Rpo8 is a small subunit of the DNA-directed RNA polymerase of the Sulfolobaceae, a family of archaea. The site for this 94-residue minibinder lay across several of its beta strands and neighboring loops, a surface mixing aromatic, aliphatic and charged side chains.

Target sequence: MMQGTCKISSIEKGALKNLYVVKMDCDNDLKIEFDITKELSIFSKDEEVTFIISREKPEYSEKDFCAHGYLFLERQQEDGSFIDEISLYGLIVKILSKNGLINSKLFKMMDHVYYCVKKKA

Starting binder: SNKEKVKRELQKILEEFVDEIEDIVSKQAKKAIAKGDEKAIKKLKKKAKKEVKKELKKKLKKRGVDSKGADDVIDFFVDVVVGAFFREFLEENN

The predicted pose of the binder on its target:
Amino acid sequence: MMQGTCKISSIEKGALKNLYVVKMDCDNDLKIEFDITKELSIFSKDEEVTFIISREKPEYSEKDFCAHGYLFLERQQEDGSFIDEISLYGLIVKILSKNGLINSKLFKMMDHVYYCVKKKA
Amino acid sequence: SNKEKVKRELQKILEEFVDEIEDIVSKQAKKAIAKGDEKAIKKLKKKAKKEVKKELKKKLKKRGVDSKGADDVIDFFVDVVVGAFFREFLEENN
């Protein structure tokens, strides 16, 4: 399980119709961006949230964004950091981290994972 | 079981050859963007899935892994990976 606190830095219209991209700056210099549809957009710029990435289904409320899918890609960048991508069946999560989700052995390629962004209580 | 062995080997293949798989998908996605209609996009995505499946079976065979009886596992991996790359390419290239 991987989790942390993030601040939403932007919510921008995506290239595809009804798609928004939420960008977050998180603990330990993690950066996450993820797709969300207009109908599911419950977030605001500067909002503080908690993210969870887990093989096990986490507890969540109907006020949270939660989905599941597969960790299908990891690439190392020139500066040594990693980008991991999770497919949520038409939505994409991109995670920039120093150690990488697969490289750090937290997850394996094509692991089934839950991705949740929980609103602050 | 053989399905579990195929799954483990596909995980390794994707880790090692993801760029090659992405290249296969992007070639079809470029054609889909050029045509611009939803019918052509659906057809070219299906073609990309067939080509990726063929390549994954070829790489499994080179690793000594018999894919008999495991088409559903292979189809699942193909659906996830091709769907994600195709969607990502369309999003980045409008």

Every structure and binding outcome described here came from computation, not experiment.

The binder's first helix ran past target Met109, Leu73 and Arg75. Its third helix stretched from target Tyr70 and Met110, over Phe72, to Lys94 and the loop carrying Ala15 and Leu16. Each mutant was made from, and compared with, the best design up to that point, called the parent.

The first replacement was Phe77 to Trp, at a third-helix position resting against target Met110. Predicted stability was about the same, and the parent stayed. Tryptophan touched the same methionine, so the larger ring apparently found nothing more to grip.

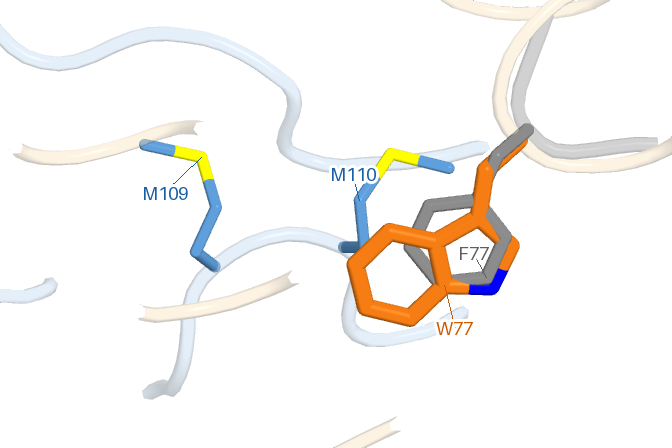
Phe77 to Trp, with the old side chain in gray, the new one in orange, and target Met109 and Met110 in blue. The close-ups each come from a single predicted structure, whose polar contacts are dashed; the text counts only contacts that most of the models share.

Arg87 to Trp came paired with Glu88 to Tyr. The arginine had touched target Leu16 and hydrogen-bonded to the Gly90 backbone, while the glutamate formed a salt bridge with target Lys94, close to the like-charged Glu85. The pair was predicted to destabilize the complex. The binder could no longer be placed reliably, perhaps because two bulky aromatics were poor substitutes for those polar links.

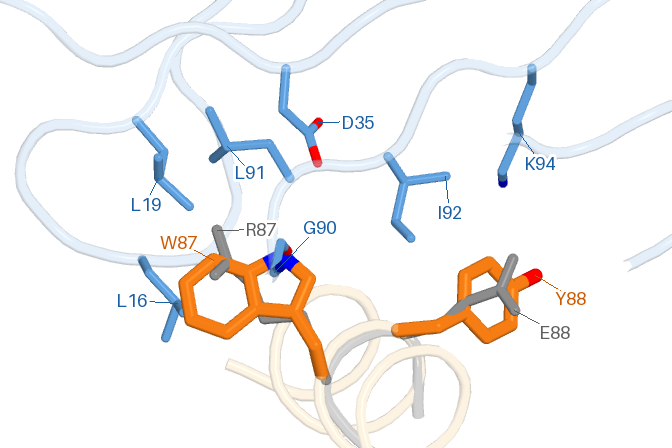
Arg87 to Trp and Glu88 to Tyr, near target Leu16, Gly90 and Lys94.

Phe17 to Glu changed a first-helix residue that had no consistent contact with the target. This replacement was predicted to stabilize the complex greatly, and the mutant became the parent. Glutamate made no lasting contact either, so the interface did not explain the gain. Trading a greasy ring for a charge may have favored the binder's own fold.

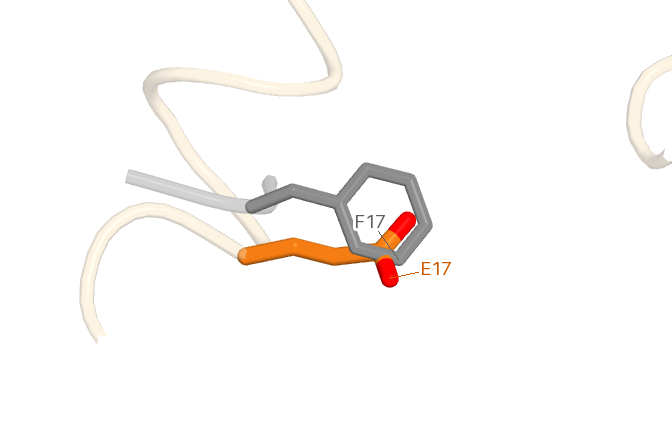
Phe17 to Glu, with no target residue near enough to be drawn.

The next mutant combined Glu88 to Gln, Glu91 to Lys and Asn94 to Gln. Glu88 had paired with target Lys94, Glu91 lay against target Leu16 near the acidic Asp35, and Asn94 grazed target Ala15 and Leu16. The complex was predicted to be less stable. Gln88 hydrogen-bonded to target Glu85, Lys91 bridged to target Asp35 and reached Leu19, and Gln94 remained peripheral. Relieving both like-charge pairings may not have repaid the loss of the Lys94 bridge and of binder Arg87's contact with target Leu16.

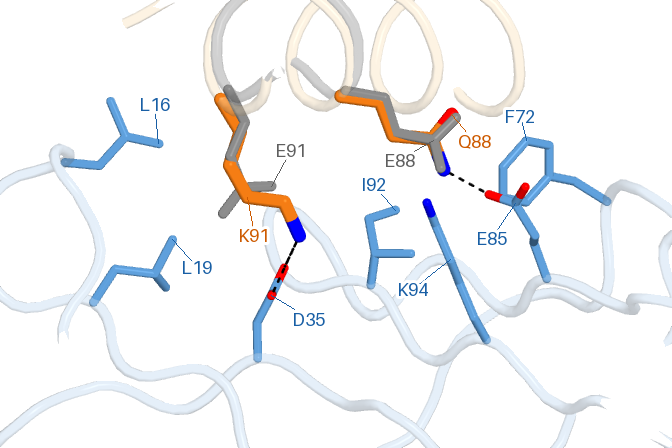
Glu91 to Lys and Glu88 to Gln, with target Leu16, Asp35, Glu85 and Lys94.

In the first helix, Asp19 formed a salt bridge with target Arg75. Asp19 to Pro was predicted to destabilize the complex. Proline had no regular partner on the target, although the third helix picked up contacts. Either the missing charge or the disturbance of a helix by proline, which lacks a backbone amide hydrogen, could have been responsible.

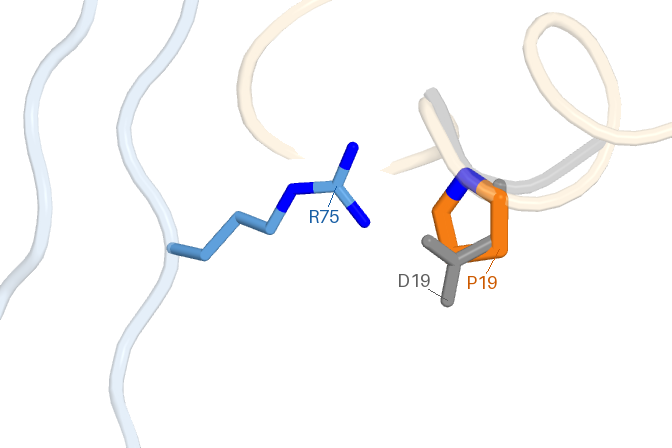
Asp19 to Pro beside target Arg75.

One turn along, Glu22 to Tyr replaced the other acid paired with target Arg75. The prediction was a less stable complex. Tyrosine only brushed the arginine, while binder Glu91 shifted along the target loop. An aromatic ring seemed no match for a negative charge here.

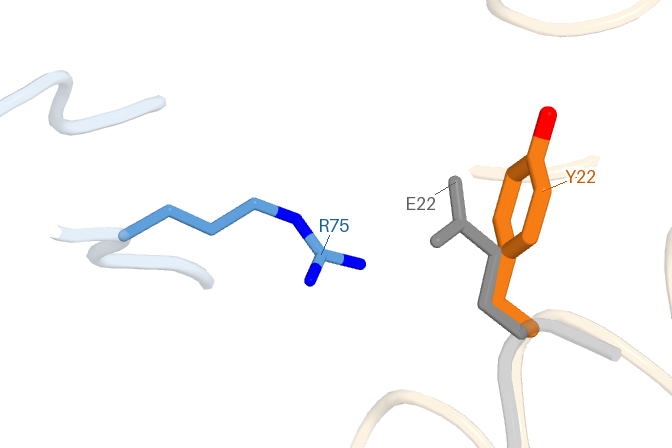
Glu22 to Tyr beside target Arg75.

Ala84 to Asn altered a third-helix position that sat against target Phe72. It was predicted to destabilize the complex severely. Asparagine kept that contact and added a hydrogen bond to target Ser87, but binder Leu14, Val80 and Glu92 lost their respective contacts with target Met110, Tyr70 and Lys94. The larger, polar side chain probably acted as a wedge where a methyl group had let the helix lie close.

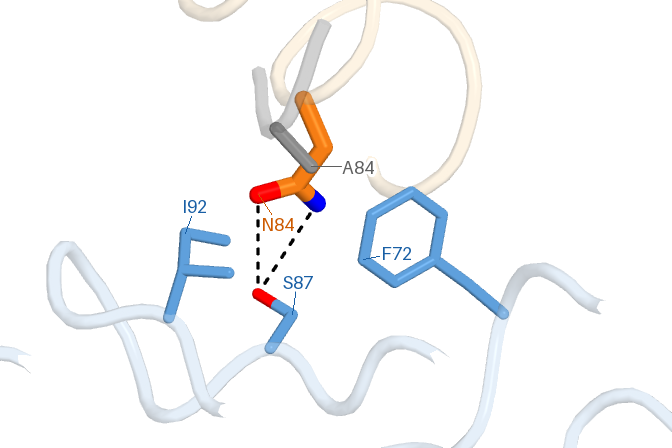
Ala84 to Asn among target Phe72, Ser87 and Ile92.

Glu22 to Asp, Phe77 to Val and Phe85 to Ser were made together. On the target, Glu22 had engaged Arg75, Phe77 had touched Met110, and Phe85 had covered Phe72 and Leu73. A large destabilization was predicted, with no dependable binding arrangement. Removing two aromatic rings likely hollowed out the hydrophobic interface, though the shorter acid could also have contributed.

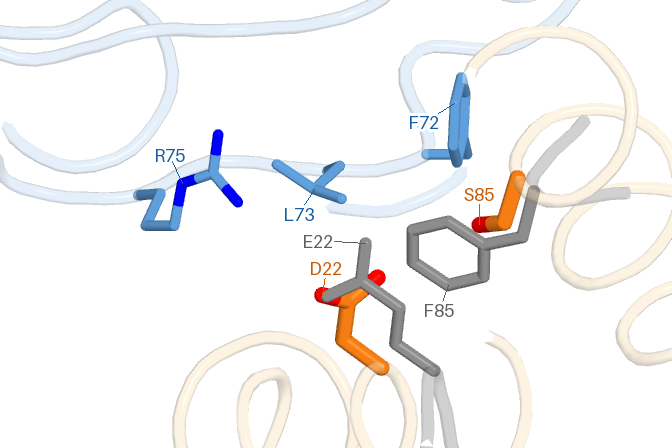
Phe85 to Ser and Glu22 to Asp, with target Phe72, Leu73 and Arg75.

Leu14, in the first helix, nestled against target Met109 and Met110. With Leu14 to Arg, predicted stability fell sharply. The binder's position became too uncertain to read contacts from, plausibly because a charge is costly to bury against two methionines.

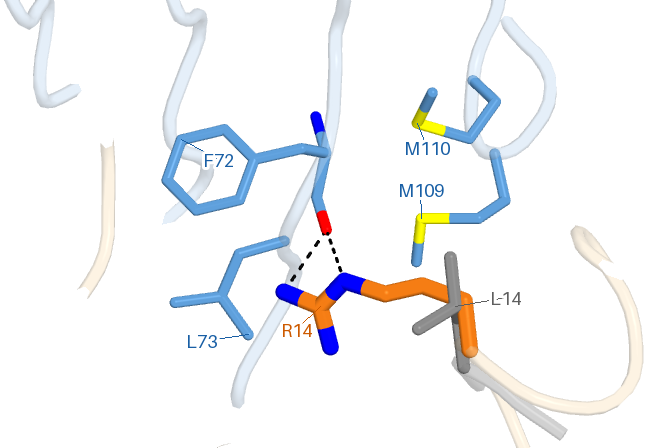
Leu14 to Arg near target Phe72, Leu73, Met109 and Met110.

Glu22 to Ala revisited the salt bridge with target Arg75. This mutant was predicted to destabilize the complex. Alanine hardly reached the arginine, and new hydrogen bonds from binder Glu91 to the target loop did not compensate. Since both a small and a large neutral residue fared worse, the charge was probably what mattered.

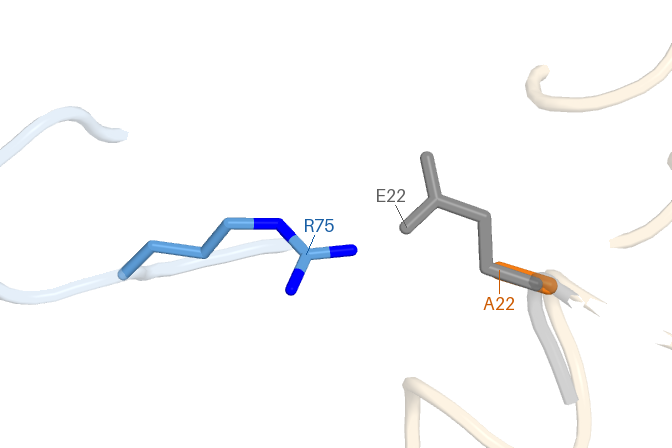
Glu22 to Ala beside target Arg75.

Leu14 to Tyr placed a ring at the position facing target Met109 and Met110. The modelled complex was destabilized. Tyrosine kept both methionines, touched target Phe72 and hydrogen-bonded to its backbone. Neighboring contacts were reshuffled, however, with binder Val18 losing target Leu73 and binder Phe76 losing target Met110. Taken with the arginine result, this suggested a space suited to a medium-sized nonpolar residue.

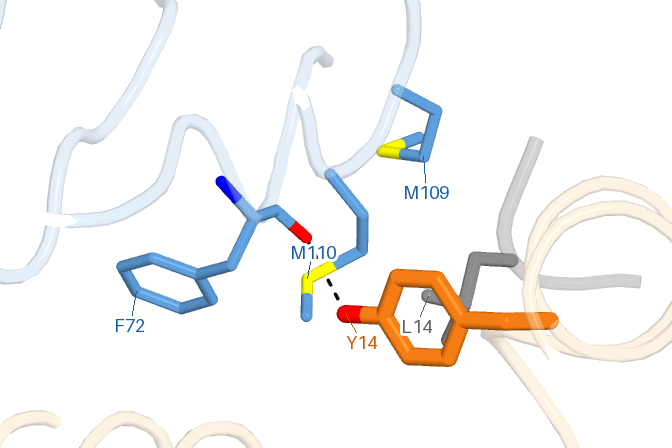
Leu14 to Tyr with target Phe72, Met109 and Met110.

Another mutant joined Gln11 to Ile with Glu91 to Ile. Gln11 had touched target Met109 and hydrogen-bonded to its backbone, and Glu91 lay on target Leu16 near Asp35. Together they were predicted to destabilize the complex. Ile11 met both target methionines but could not make the hydrogen bond, Ile91 moved to target Leu19, and binder Arg87 let go of target Leu16. The cost could have arisen at either end of the interface.

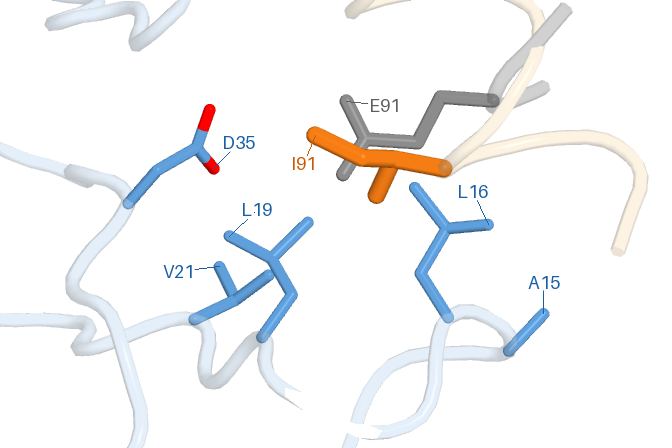
Glu91 to Ile near target Ala15, Leu16, Leu19 and Asp35.

Next came Gln11 to Glu, Ser26 to Asp and Leu90 to Ile. Of the old residues, only Gln11 had consistently touched the target, at Met109. The combination was predicted to stabilize the complex, and all three were carried into the new parent. Glu11 lost the backbone hydrogen bond but lay against both target methionines, Ile90 reached target Leu16, and binder Glu91 no longer sat close to target Asp35. A better fit at the loop may have helped, but no single replacement could be credited.

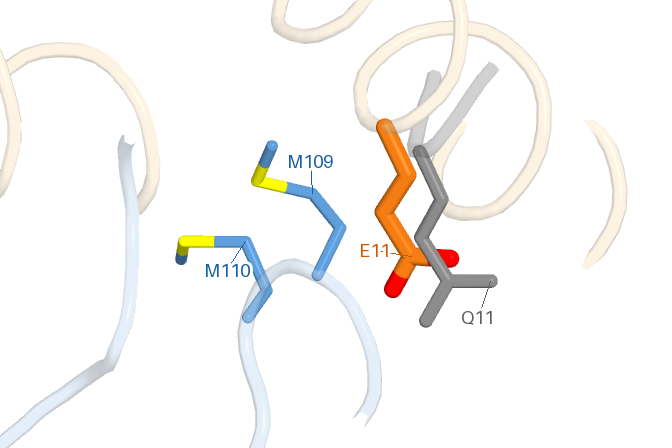
Gln11 to Glu with target Met109 and Met110.

Gly83 to Pro was coupled with Asn94 to Trp. The glycine, in the third helix, had no persistent target contact, and the terminal asparagine touched target Ala15. Predicted stability rose, making this mutant the parent. Pro83 skimmed target Tyr89 and Gly90, while Trp94 stayed on target Ala15. These contacts explained little, though a stiffer backbone or a broader nonpolar surface at the tail might have helped.

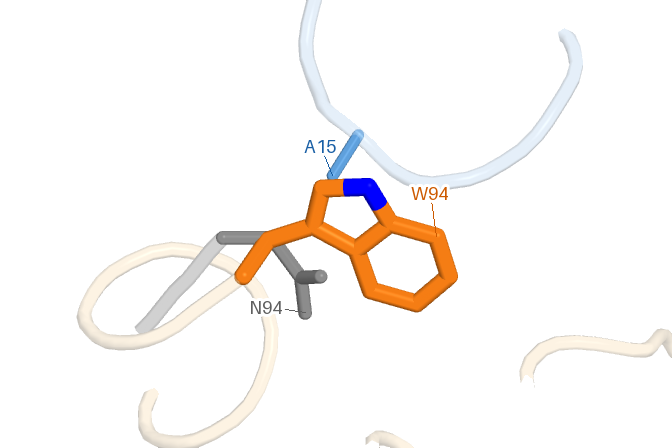
Asn94 to Trp beside target Ala15.

Phe76 to Leu changed a third-helix residue lying against target Tyr70 and Met110. It left predicted stability essentially unchanged, so the parent kept phenylalanine. Leucine held on to Tyr70 but not Met110, and binder Glu92 lost its bridge to target Lys94. An aromatic ring appeared to be optional at this position.

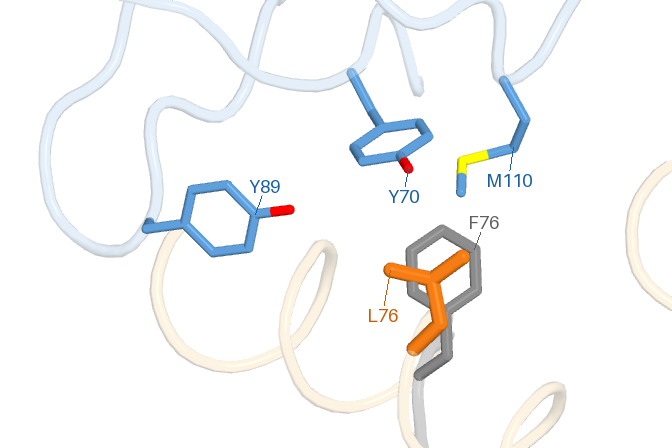
Phe76 to Leu with target Tyr70, Tyr89 and Met110.

Phe76 to Leu then appeared alongside Val80 to Ser and Pro83 to Gln. Beside Phe76, Val80 had been surrounded by target Tyr70, Phe72, Tyr89 and Met110, while Pro83 lightly touched target Tyr89 and Gly90. This set was predicted to destabilize the complex. Leu76 again touched only Tyr70 and Gln83 settled onto Tyr89 and Gly90, but Ser80 retained just its backbone hydrogen bond to target Ser87. Because Leu76 alone had been neutral, lost valine packing was a likely cause, although removing the proline may also have counted.

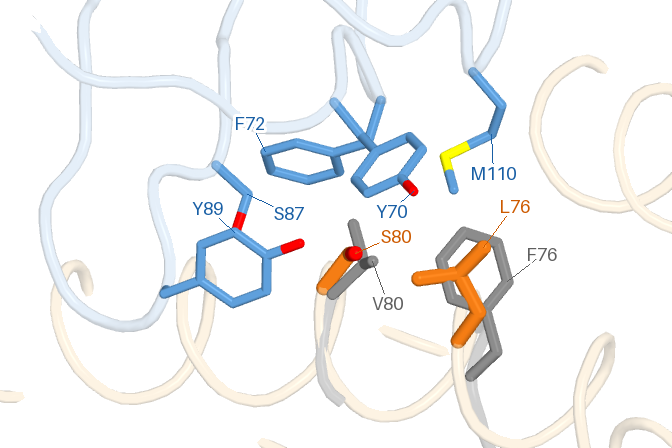
Val80 to Ser and Phe76 to Leu among target Tyr70, Phe72, Ser87, Tyr89 and Met110.

Phe76 to Tyr and Val80 to Tyr changed the same patch over target Tyr70 and Met110, accompanied by Ile90 to Met over target Leu16. The complex was predicted to be strongly destabilized. Tyr76 hydrogen-bonded to target Tyr70, Tyr80 spread toward target Gly69 and Ser87, and Met90 kept the leucine contact. Neither new tyrosine touched target Met110, and position 80 also lost target Phe72. The ring may have been too large for valine's niche, though it was never tested alone.

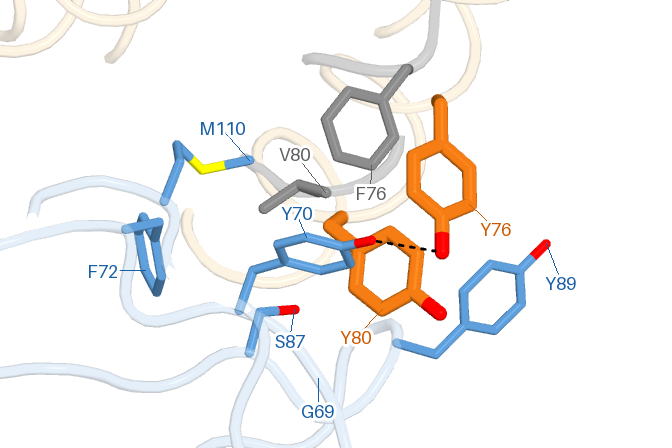
Val80 to Tyr and Phe76 to Tyr among target Gly69, Tyr70, Phe72, Ser87, Tyr89 and Met110.

The best design of the series carried Gln11 to Glu, Phe17 to Glu, Ser26 to Asp, Gly83 to Pro, Leu90 to Ile and Asn94 to Trp. It was predicted to form a far more stable complex than the starting binder, with a confidently modelled interface.

Final binder: SNKEKVKRELEKILEEEVDEIEDIVDKQAKKAIAKGDEKAIKKLKKKAKKEVKKELKKKLKKRGVDSKGADDVIDFFVDVVVPAFFREFIEENW

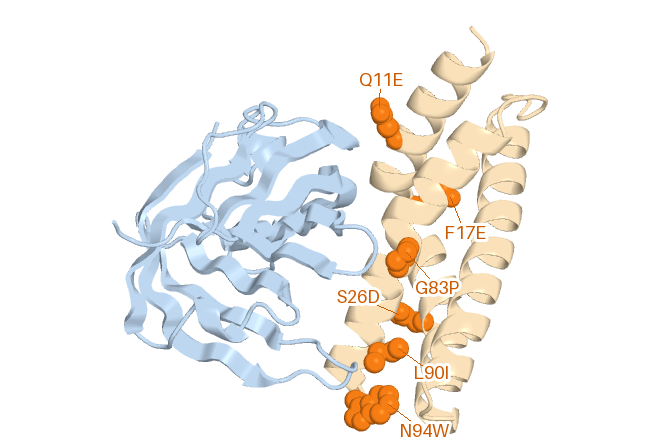
The whole final complex, with the target in pale blue, the binder in pale orange, and side chains that differ from the start as orange spheres.

Against Rpo8, the predictions favored a closely fitted nonpolar center over target Tyr70, Phe72, Leu73 and Met110. On the binder, that meant leucine at 14 and a tiny alanine at 84, with valine at 80 and phenylalanine at 85 supported only by combined replacements. Positions 76 and 77 were more forgiving, accepting leucine and tryptophan respectively.

Around that center, the preferred designs kept acids at binder positions 19 and 22 for target Arg75, and at 88 and 92 for target Lys94, while binder Arg87, Ile90, Glu91 and Trp94 covered the target's Ala15 and Leu16 loop. Away from the contacts, glutamate was strongly favored over phenylalanine at binder position 17. The predictions argued against removing the acids facing target Arg75 and against putting charged or larger polar side chains into the center, where a new hydrogen bond repeatedly came with lost packing and a less stable modelled complex.